# Side-chain replacements in a minibinder for restriction endonuclease subunit S

A tyrosine on a helix of the target, restriction endonuclease subunit S from Gammaproteobacteria, offers a broad aromatic side chain for a binder to rest against. Beside it runs a hydrophobic surface bordered by charged residues.

The target sequence is: METLVSIHNGARKPVSSVVREGIKGIYPYYGATGIVDYLNDFTHEGRFLLVGEDGANLLSKSKKLAYIINGKSWVNNHAHVLKEKDNNLLDFIQLAINSLDISQWVSGSAQPKLTKKSLLTLPIPVFTLEEQTIIVRRVEQLFAYADTIEKQVNNALARVNNLTQSILAKAFRGELTAQWRAENPELISGENSAAALLEKIKAERAASGGKKASRKKS

The starting 64-residue minibinder is: MKFLVFEGSSKSIERQFLFILGVMKSKAKKKSPKVDKGIIEQIIIQMTKDYKVNMKEAKKKEAQ

Predicted structure:
């Protein structure tokens, strides 16, 4: 890590929510995992990689640890501010950090912290600028491909679900049993009507949902 | 739809693949629901096939 980046933490400026009410503006105010507010000034200008310094996300990883900012930004003291050294890509460093298990470099359990010292010791593989460019492009292509397939799969699942509902609706309208009903008219009138049977089925399914067998699946 | 094509020496290609494999495995761990995780795992299988082809070609060039 130390050979890849320079640290720009010095200009960071934390601002309480009370003070922020008087200095709202257009510039994003960044914290450990993203935008916290919008303020009337900035601490940094340009393209930087922010890395969460503290908080539960360091261990939970529910959000990205590292994210890129651009333009005029106000950064608080909950994110380290990184700039790439010559012959490195910020996008590559972002991928490397976000794919790494950092738990061994995080101190504390109640208040997790990734210190500047520990951040600079992260084991990031060294690649040439050309190799980093290829890696970033290939990963972007793989992520885009995965996103496309996920959308197609989700659409197919939705179509299967709609077909199931259409079949159930036809069953309840009697379309699947029309011949049997024509042959047995006395069995389908009154208490034996489709509406009465449907209400019984709905009641049984509601009861079965609550009376599901006690066998627990592990 | 073209899967991965790698560039460089056989050693460079191996290092690039192992890094990208690590990124994709990390993405699979973060996926929920299970269907989305399965999609990433299938992509890993296909990119590994592409890597093996690329590696054979790179070693063949280096032997010439």
């Amino acid at each position: 890590m130390e050979t890849l980046v320079s640290i720009h933490n010095g200009a960071r400026k934390p601002v309480s929510s009370v003070v922020r009410e008087g200095i709202k503006g257009i510039y994003p105010y960044y914290g450990a995992t993203g935008i916290v507010d919008y303020l009337n000034d900035f601490t940094h200008e340009g393209r930087f990689l922010l890395v969460g310094e503290d908080g539960a996300n360091l261990l939970s990883k529910s959000k990205k640890l590292a994210y890129i900012i651009n333009g005029k930004s106000w950064v608080n003291n909950h994110a380290h501010v990184l700039k790439e050294k010559d012959n490195n890509l910020l996008d590559f460093i972002q991928l490397a950090i976000n794919s790494l298990d950092i738990s061994q470099w995080v101190s504390g359990s109640a208040q997790p912290k990734l210190t500047k010292k520990s951040l600079l010791t992260l084991p990031i593989p060294v690649f040439t600028l050309e190799e980093q460019t290829i890696i970033v492009r290939r990963v972007e292509q793989l992520f885009a491909y995965a996103d496309t397939i996920e959308k197609q799969v989700n659409n197919a699942l939705a179509r299967v679900n709609n077909l199931t509902q259409s079949i159930l609706a036809k069953a309840f309208r009697g379309e699947l049993t029309a011949q049997w009903r024509a042959e047995n008219p006395e069995l389908i009138s009154g208490e034996n009507s489709a509406a009465a049977l449907l209400e019984k089925i709905k009641a049984e399914r509601a009861a079965s949902g609550g009376k599901k067998a006690s066998r627990k699946k592990s | 739809m073209k899967f991965l094509v790698f560039e460089g020496s056989s050693k460079s290609i191996e290092r690039q693949f192992l890094f990208i494999l690590g990124v994709m495995k990390s993405k699979a761990k973060k996926k929920s629901p299970k269907v989305d995780k399965g999609i990433i795992e299938q992509i890993i299988i296909q990119m590994t096939k592409d890597y093996k082809v690329n590696m054979k070609e790179a070693k063949k060039k280096e032997a010439q």

The binder meets the target with an N-terminal loop and two helices. All structures here are computed rather than measured, as is every verdict on whether a replacement strengthens binding, weakens it or leaves it alone.

1. What does Ile43Leu do in the binder's second helix? Predicted binding stays about the same. Both side chains lie against the target's Tyr145 and Ala146, which seem to accept either branching of the same hydrophobic bulk. The starting design remains the running best.

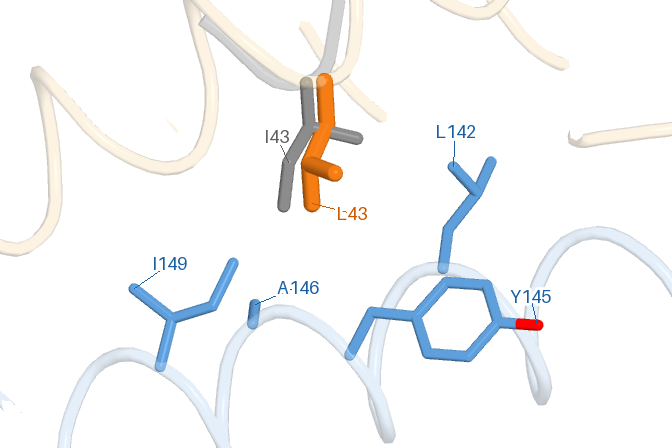
Ile43Leu is shown with the old side chain in gray, the new one in orange and target residues Leu142, Tyr145, Ala146 and Ile149 in blue. Throughout, dashed lines are the polar contacts of just the one model drawn; only those that persist from model to model count as bonds in the text.

2. How does Ser12Arg, in the first helix, fare? It is predicted to bind about as well and is not kept. A salt bridge replaces serine's hydrogen bond to target Glu131, and binder Gln16 gains a hydrogen bond to that glutamate. Binder Leu4 and Ile20, however, lose contact with target Leu142 and Arg138 respectively, which may cancel the gains.

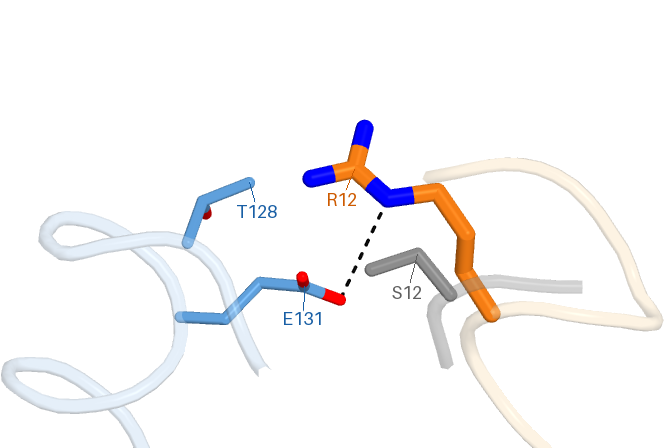
Ser12Arg is shown with target Thr128 and Glu131.

3. Does Lys30His, late in the first helix, make a difference? Hardly any is predicted, so lysine stays. Lysine only grazes target Asn98, and histidine only grazes target Lys61, suggesting that neither contributes much here. Binder Ser26 gains a hydrogen bond to the Asn98 backbone, without evident benefit.

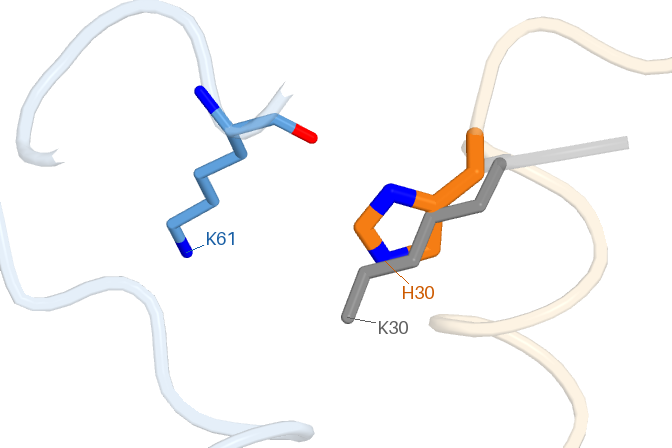
Lys30His is shown with target Lys61, the old binder laid onto the new pose.

4. What follows from Arg15Val in the first helix? The variant is predicted to bind worse and is dropped. Valine keeps arginine's contact with target Phe127 but loses its hydrogen bond to the backbone of target Val126. The lost bond need not be the cause, since a nonpolar side chain may simply suit this spot poorly.

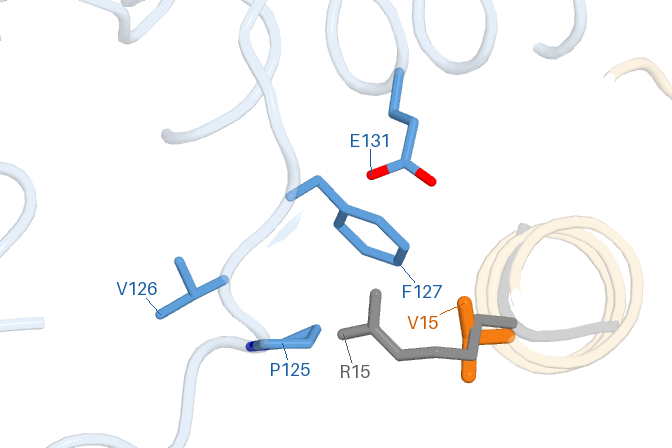
Arg15Val appears with target Pro125, Val126, Phe127 and Glu131.

5. How does the N-terminal loop take Phe3Leu? This design is predicted to bind better and becomes the running best. Both residues rest on target Tyr145, so the contacts alone do not explain the gain. Perhaps the smaller, more flexible leucine settles against the tyrosine more easily than a rigid ring does.

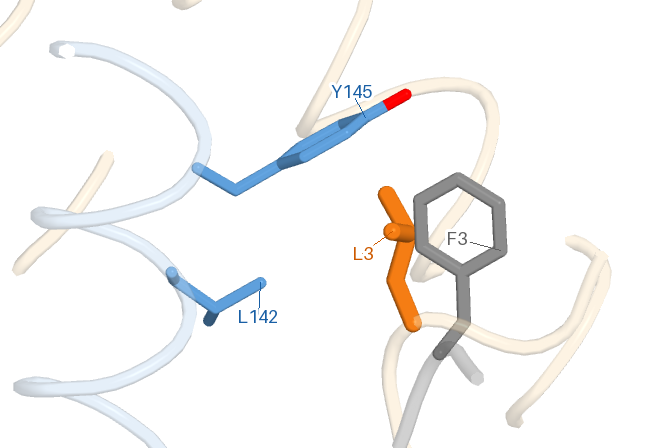
Phe3Leu is shown with target Leu142 and Tyr145.

6. What about Leu3Trp at the same position? Predicted binding is worse, and Leu3 stays. Tryptophan gives up target Tyr145 and finds no lasting partner. Elsewhere, binder Glu7 meets target Ile134 while binder Val23 leaves target Ser99. Leucine outranks both aromatic residues, which suggests that a large ring fits awkwardly here.

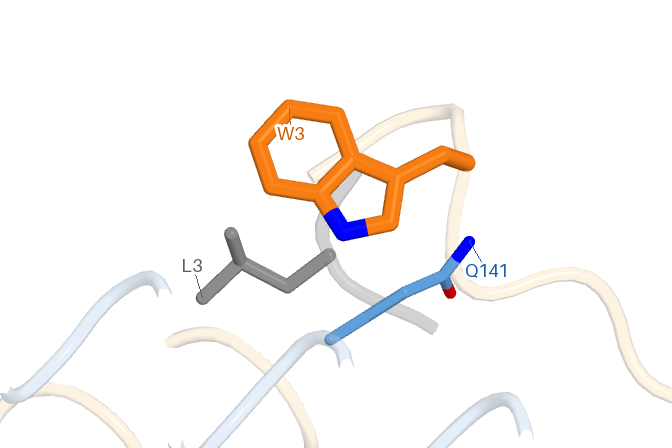
Leu3Trp is shown with target Gln141, the old binder laid onto the new pose.

7. What happens with Gln16Phe in the first helix? It is predicted to bind far worse and is set aside. Glutamine lies against target Ile135, whereas the variant cannot be placed reliably on the target at all. The ring may be too bulky for this space, but there are no trustworthy new contacts to confirm that.

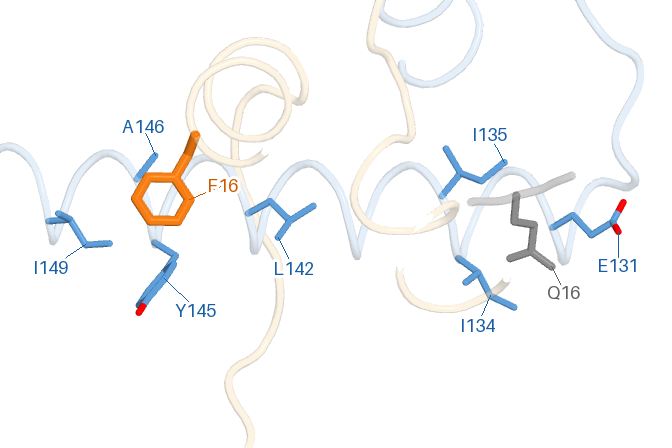
Gln16Phe, with the variant laid onto the earlier design's pose, is shown with target Glu131, Ile134, Ile135, Leu142, Tyr145, Ala146 and Ile149.

8. How does Gly22Tyr affect the same helix? The design is predicted to bind worse, so glycine remains. Glycine just brushes target Ser99, while tyrosine presses against Ser99 and Leu100, and binder Val23 now reaches target Leu95. The added contacts do not account for the decline, though making room for the ring may strain the fit.

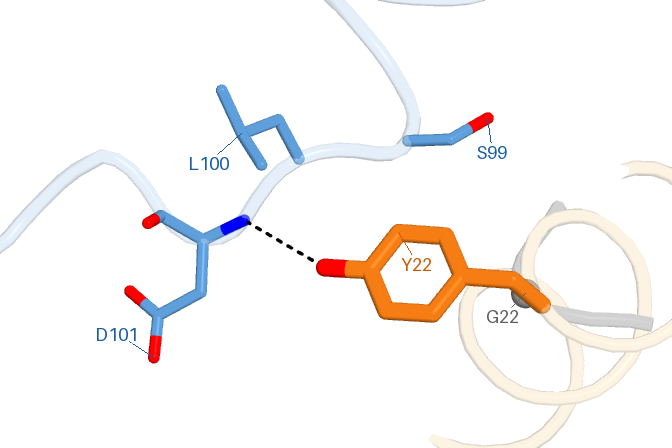
Gly22Tyr appears with target Ser99, Leu100 and Asp101.

9. What comes of Phe19Leu, about one helical turn earlier? Far worse binding is predicted, and Phe19 is retained. Its ring sits among the target's Phe92, Ala96, Pro125, Phe127 and Ile135. Leucine holds no stable contact, and the binder shifts position. The smaller side chain probably cannot span this hydrophobic pocket well enough to anchor the helix.

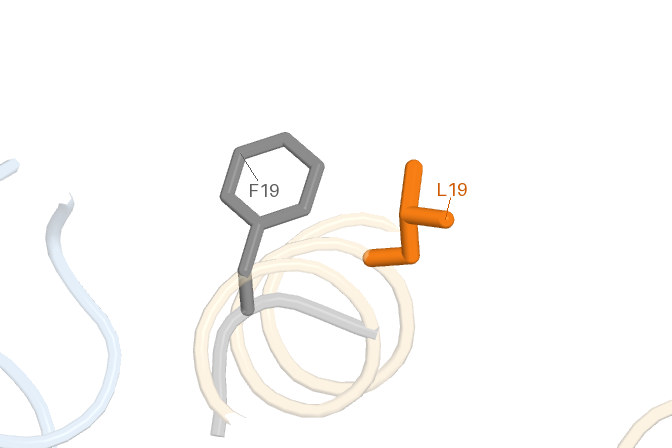
Phe19Leu is shown with the old binder laid onto the new pose and no target residue close enough to draw.

10. What does Phe6Leu do in the N-terminal loop? The variant is predicted to bind better and becomes the running best, with Leu3 carried along. Phenylalanine has no lasting target contact, and leucine only skims target Ile134 and Arg138. However, binder Glu7 gains a salt bridge with Arg138, and binder Ile39 reaches target Val153. The benefit may therefore be indirect, with leucine letting the loop sit more favorably.

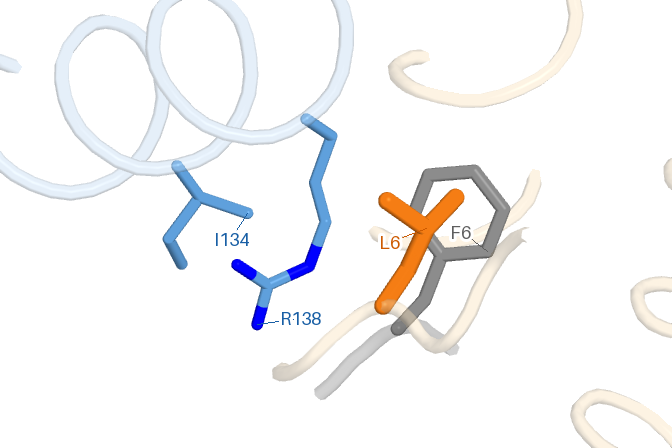
Phe6Leu is shown with target Ile134 and Arg138.

11. Does the charge reversal Lys11Glu matter in the first helix? Predicted binding is essentially unchanged, and lysine stays. Neither side chain engages the target steadily, which probably makes the charge unimportant. Binder Met1, Asp36 and Ile39 lose their respective contacts with target Tyr145, Glu150 and Val153, at no evident cost.

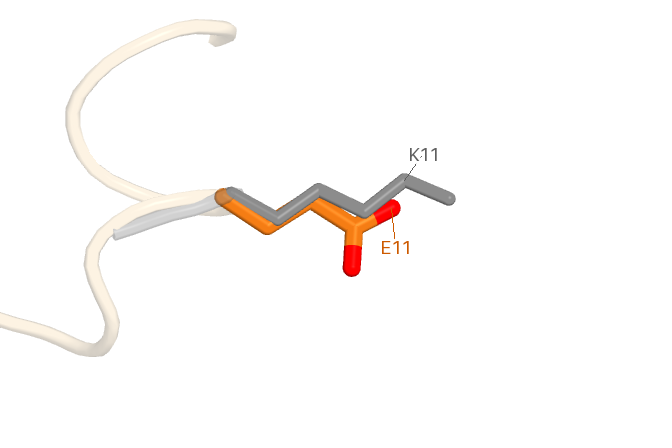
Lys11Glu is shown with no target residue near enough to draw.

12. How does Arg15Phe compare with the running best? It is predicted to bind worse and is not adopted. The ring touches target Phe127, as arginine does, but cannot hydrogen-bond to the Val126 backbone. Binder Ile39 also trades target Val153 for Ala146. Since both valine and phenylalanine fall short, size alone seems an unlikely explanation.

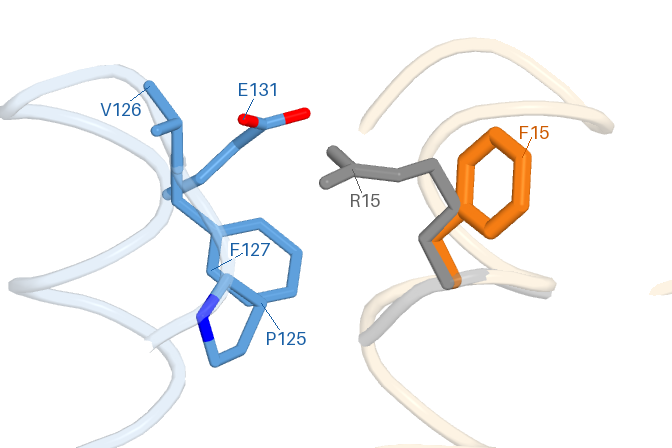
Arg15Phe appears with target Pro125, Val126, Phe127 and Glu131.

13. What is the effect of Ile39His in the second helix? Binding is predicted to hold level, and isoleucine stays. Isoleucine contacts target Ile149, Glu150 and Val153. Histidine keeps Ile149, leans on target Ala146 and hydrogen-bonds to its backbone, while binder Asp36 parts from Glu150. The new polar bond may make up for lost packing.

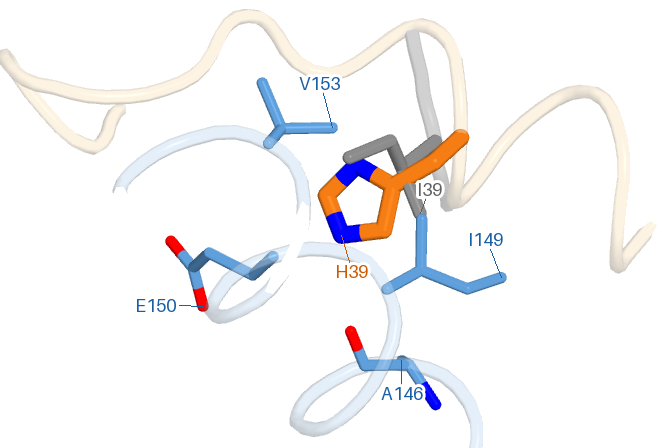
Ile39His is shown with target Ala146, Ile149, Glu150 and Val153.

14. Where does Arg15Ile rank? This variant is predicted to bind worse, leaving the running best in place. The contact with target Phe127 survives, the bond to the Val126 backbone goes, and binder Ile39 again moves from target Val153 to Ala146. Hydrophobic side chains of varied shape appear unwelcome at position 15.

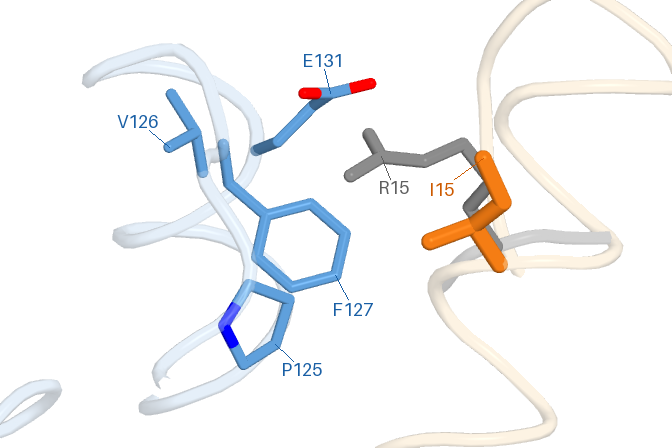
Arg15Ile is shown with target Pro125, Val126, Phe127 and Glu131.

15. What does Arg15Glu bring? It is predicted to bind about as well, and arginine stays. Glutamate also keeps target Phe127 and loses the Val126 bond, with the same shift at binder Ile39, and it even sits near the like charge of target Glu131. Neither the bond nor the positive charge therefore seems essential. What arginine and glutamate share is a flexible chain with a water-friendly tip, which may be what this position needs.

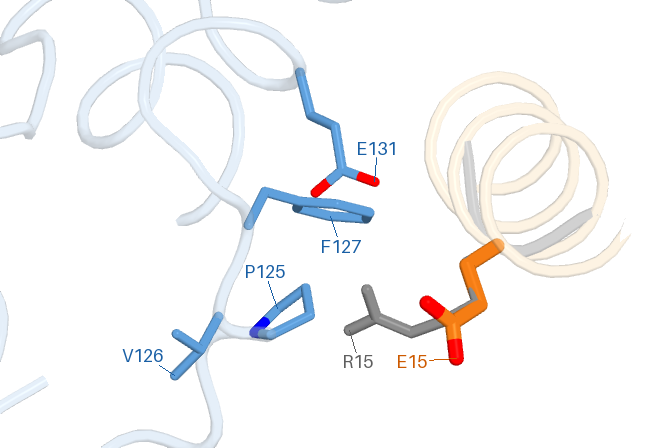
Arg15Glu appears with target Pro125, Val126, Phe127 and Glu131.

The best design of the series carries Phe3Leu + Phe6Leu and is predicted to bind far better than the start.

Its sequence is: MKLLVLEGSSKSIERQFLFILGVMKSKAKKKSPKVDKGIIEQIIIQMTKDYKVNMKEAKKKEAQ

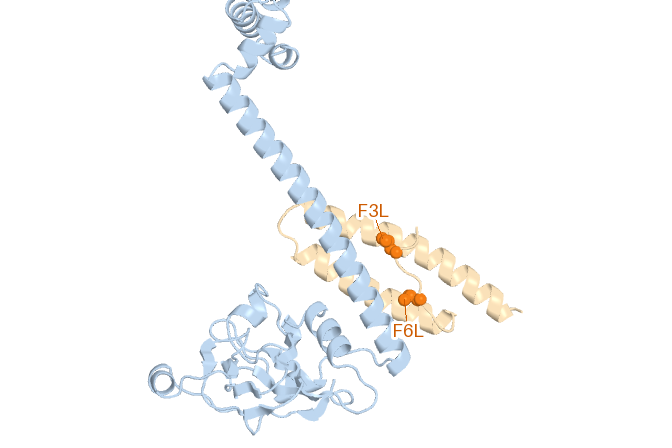
The whole final complex is shown with the target in pale blue, the binder in pale orange and the side chains that differ from the start as orange spheres.

The predictions favor a binder whose first helix seats Phe19 in the pocket around target Phe92, Phe127 and Ile135. Binder Ile20, Val23 and Met24, not varied here, extend that hydrophobic contact across target Val139, Leu142 and Phe143. In the binder's loop, leucine is favored over phenylalanine at position 3, against target Tyr145, and at position 6, where neighboring Glu7 pairs with target Arg138. Binder position 15 does best with a charged side chain of either sign, while positions 11, 12, 30, 39 and 43 tolerate the one alternative tried at each. The predictions argue against shrinking Phe19 to leucine, making position 15 hydrophobic, or placing bulky rings at binder positions 3, 6, 16 and 22.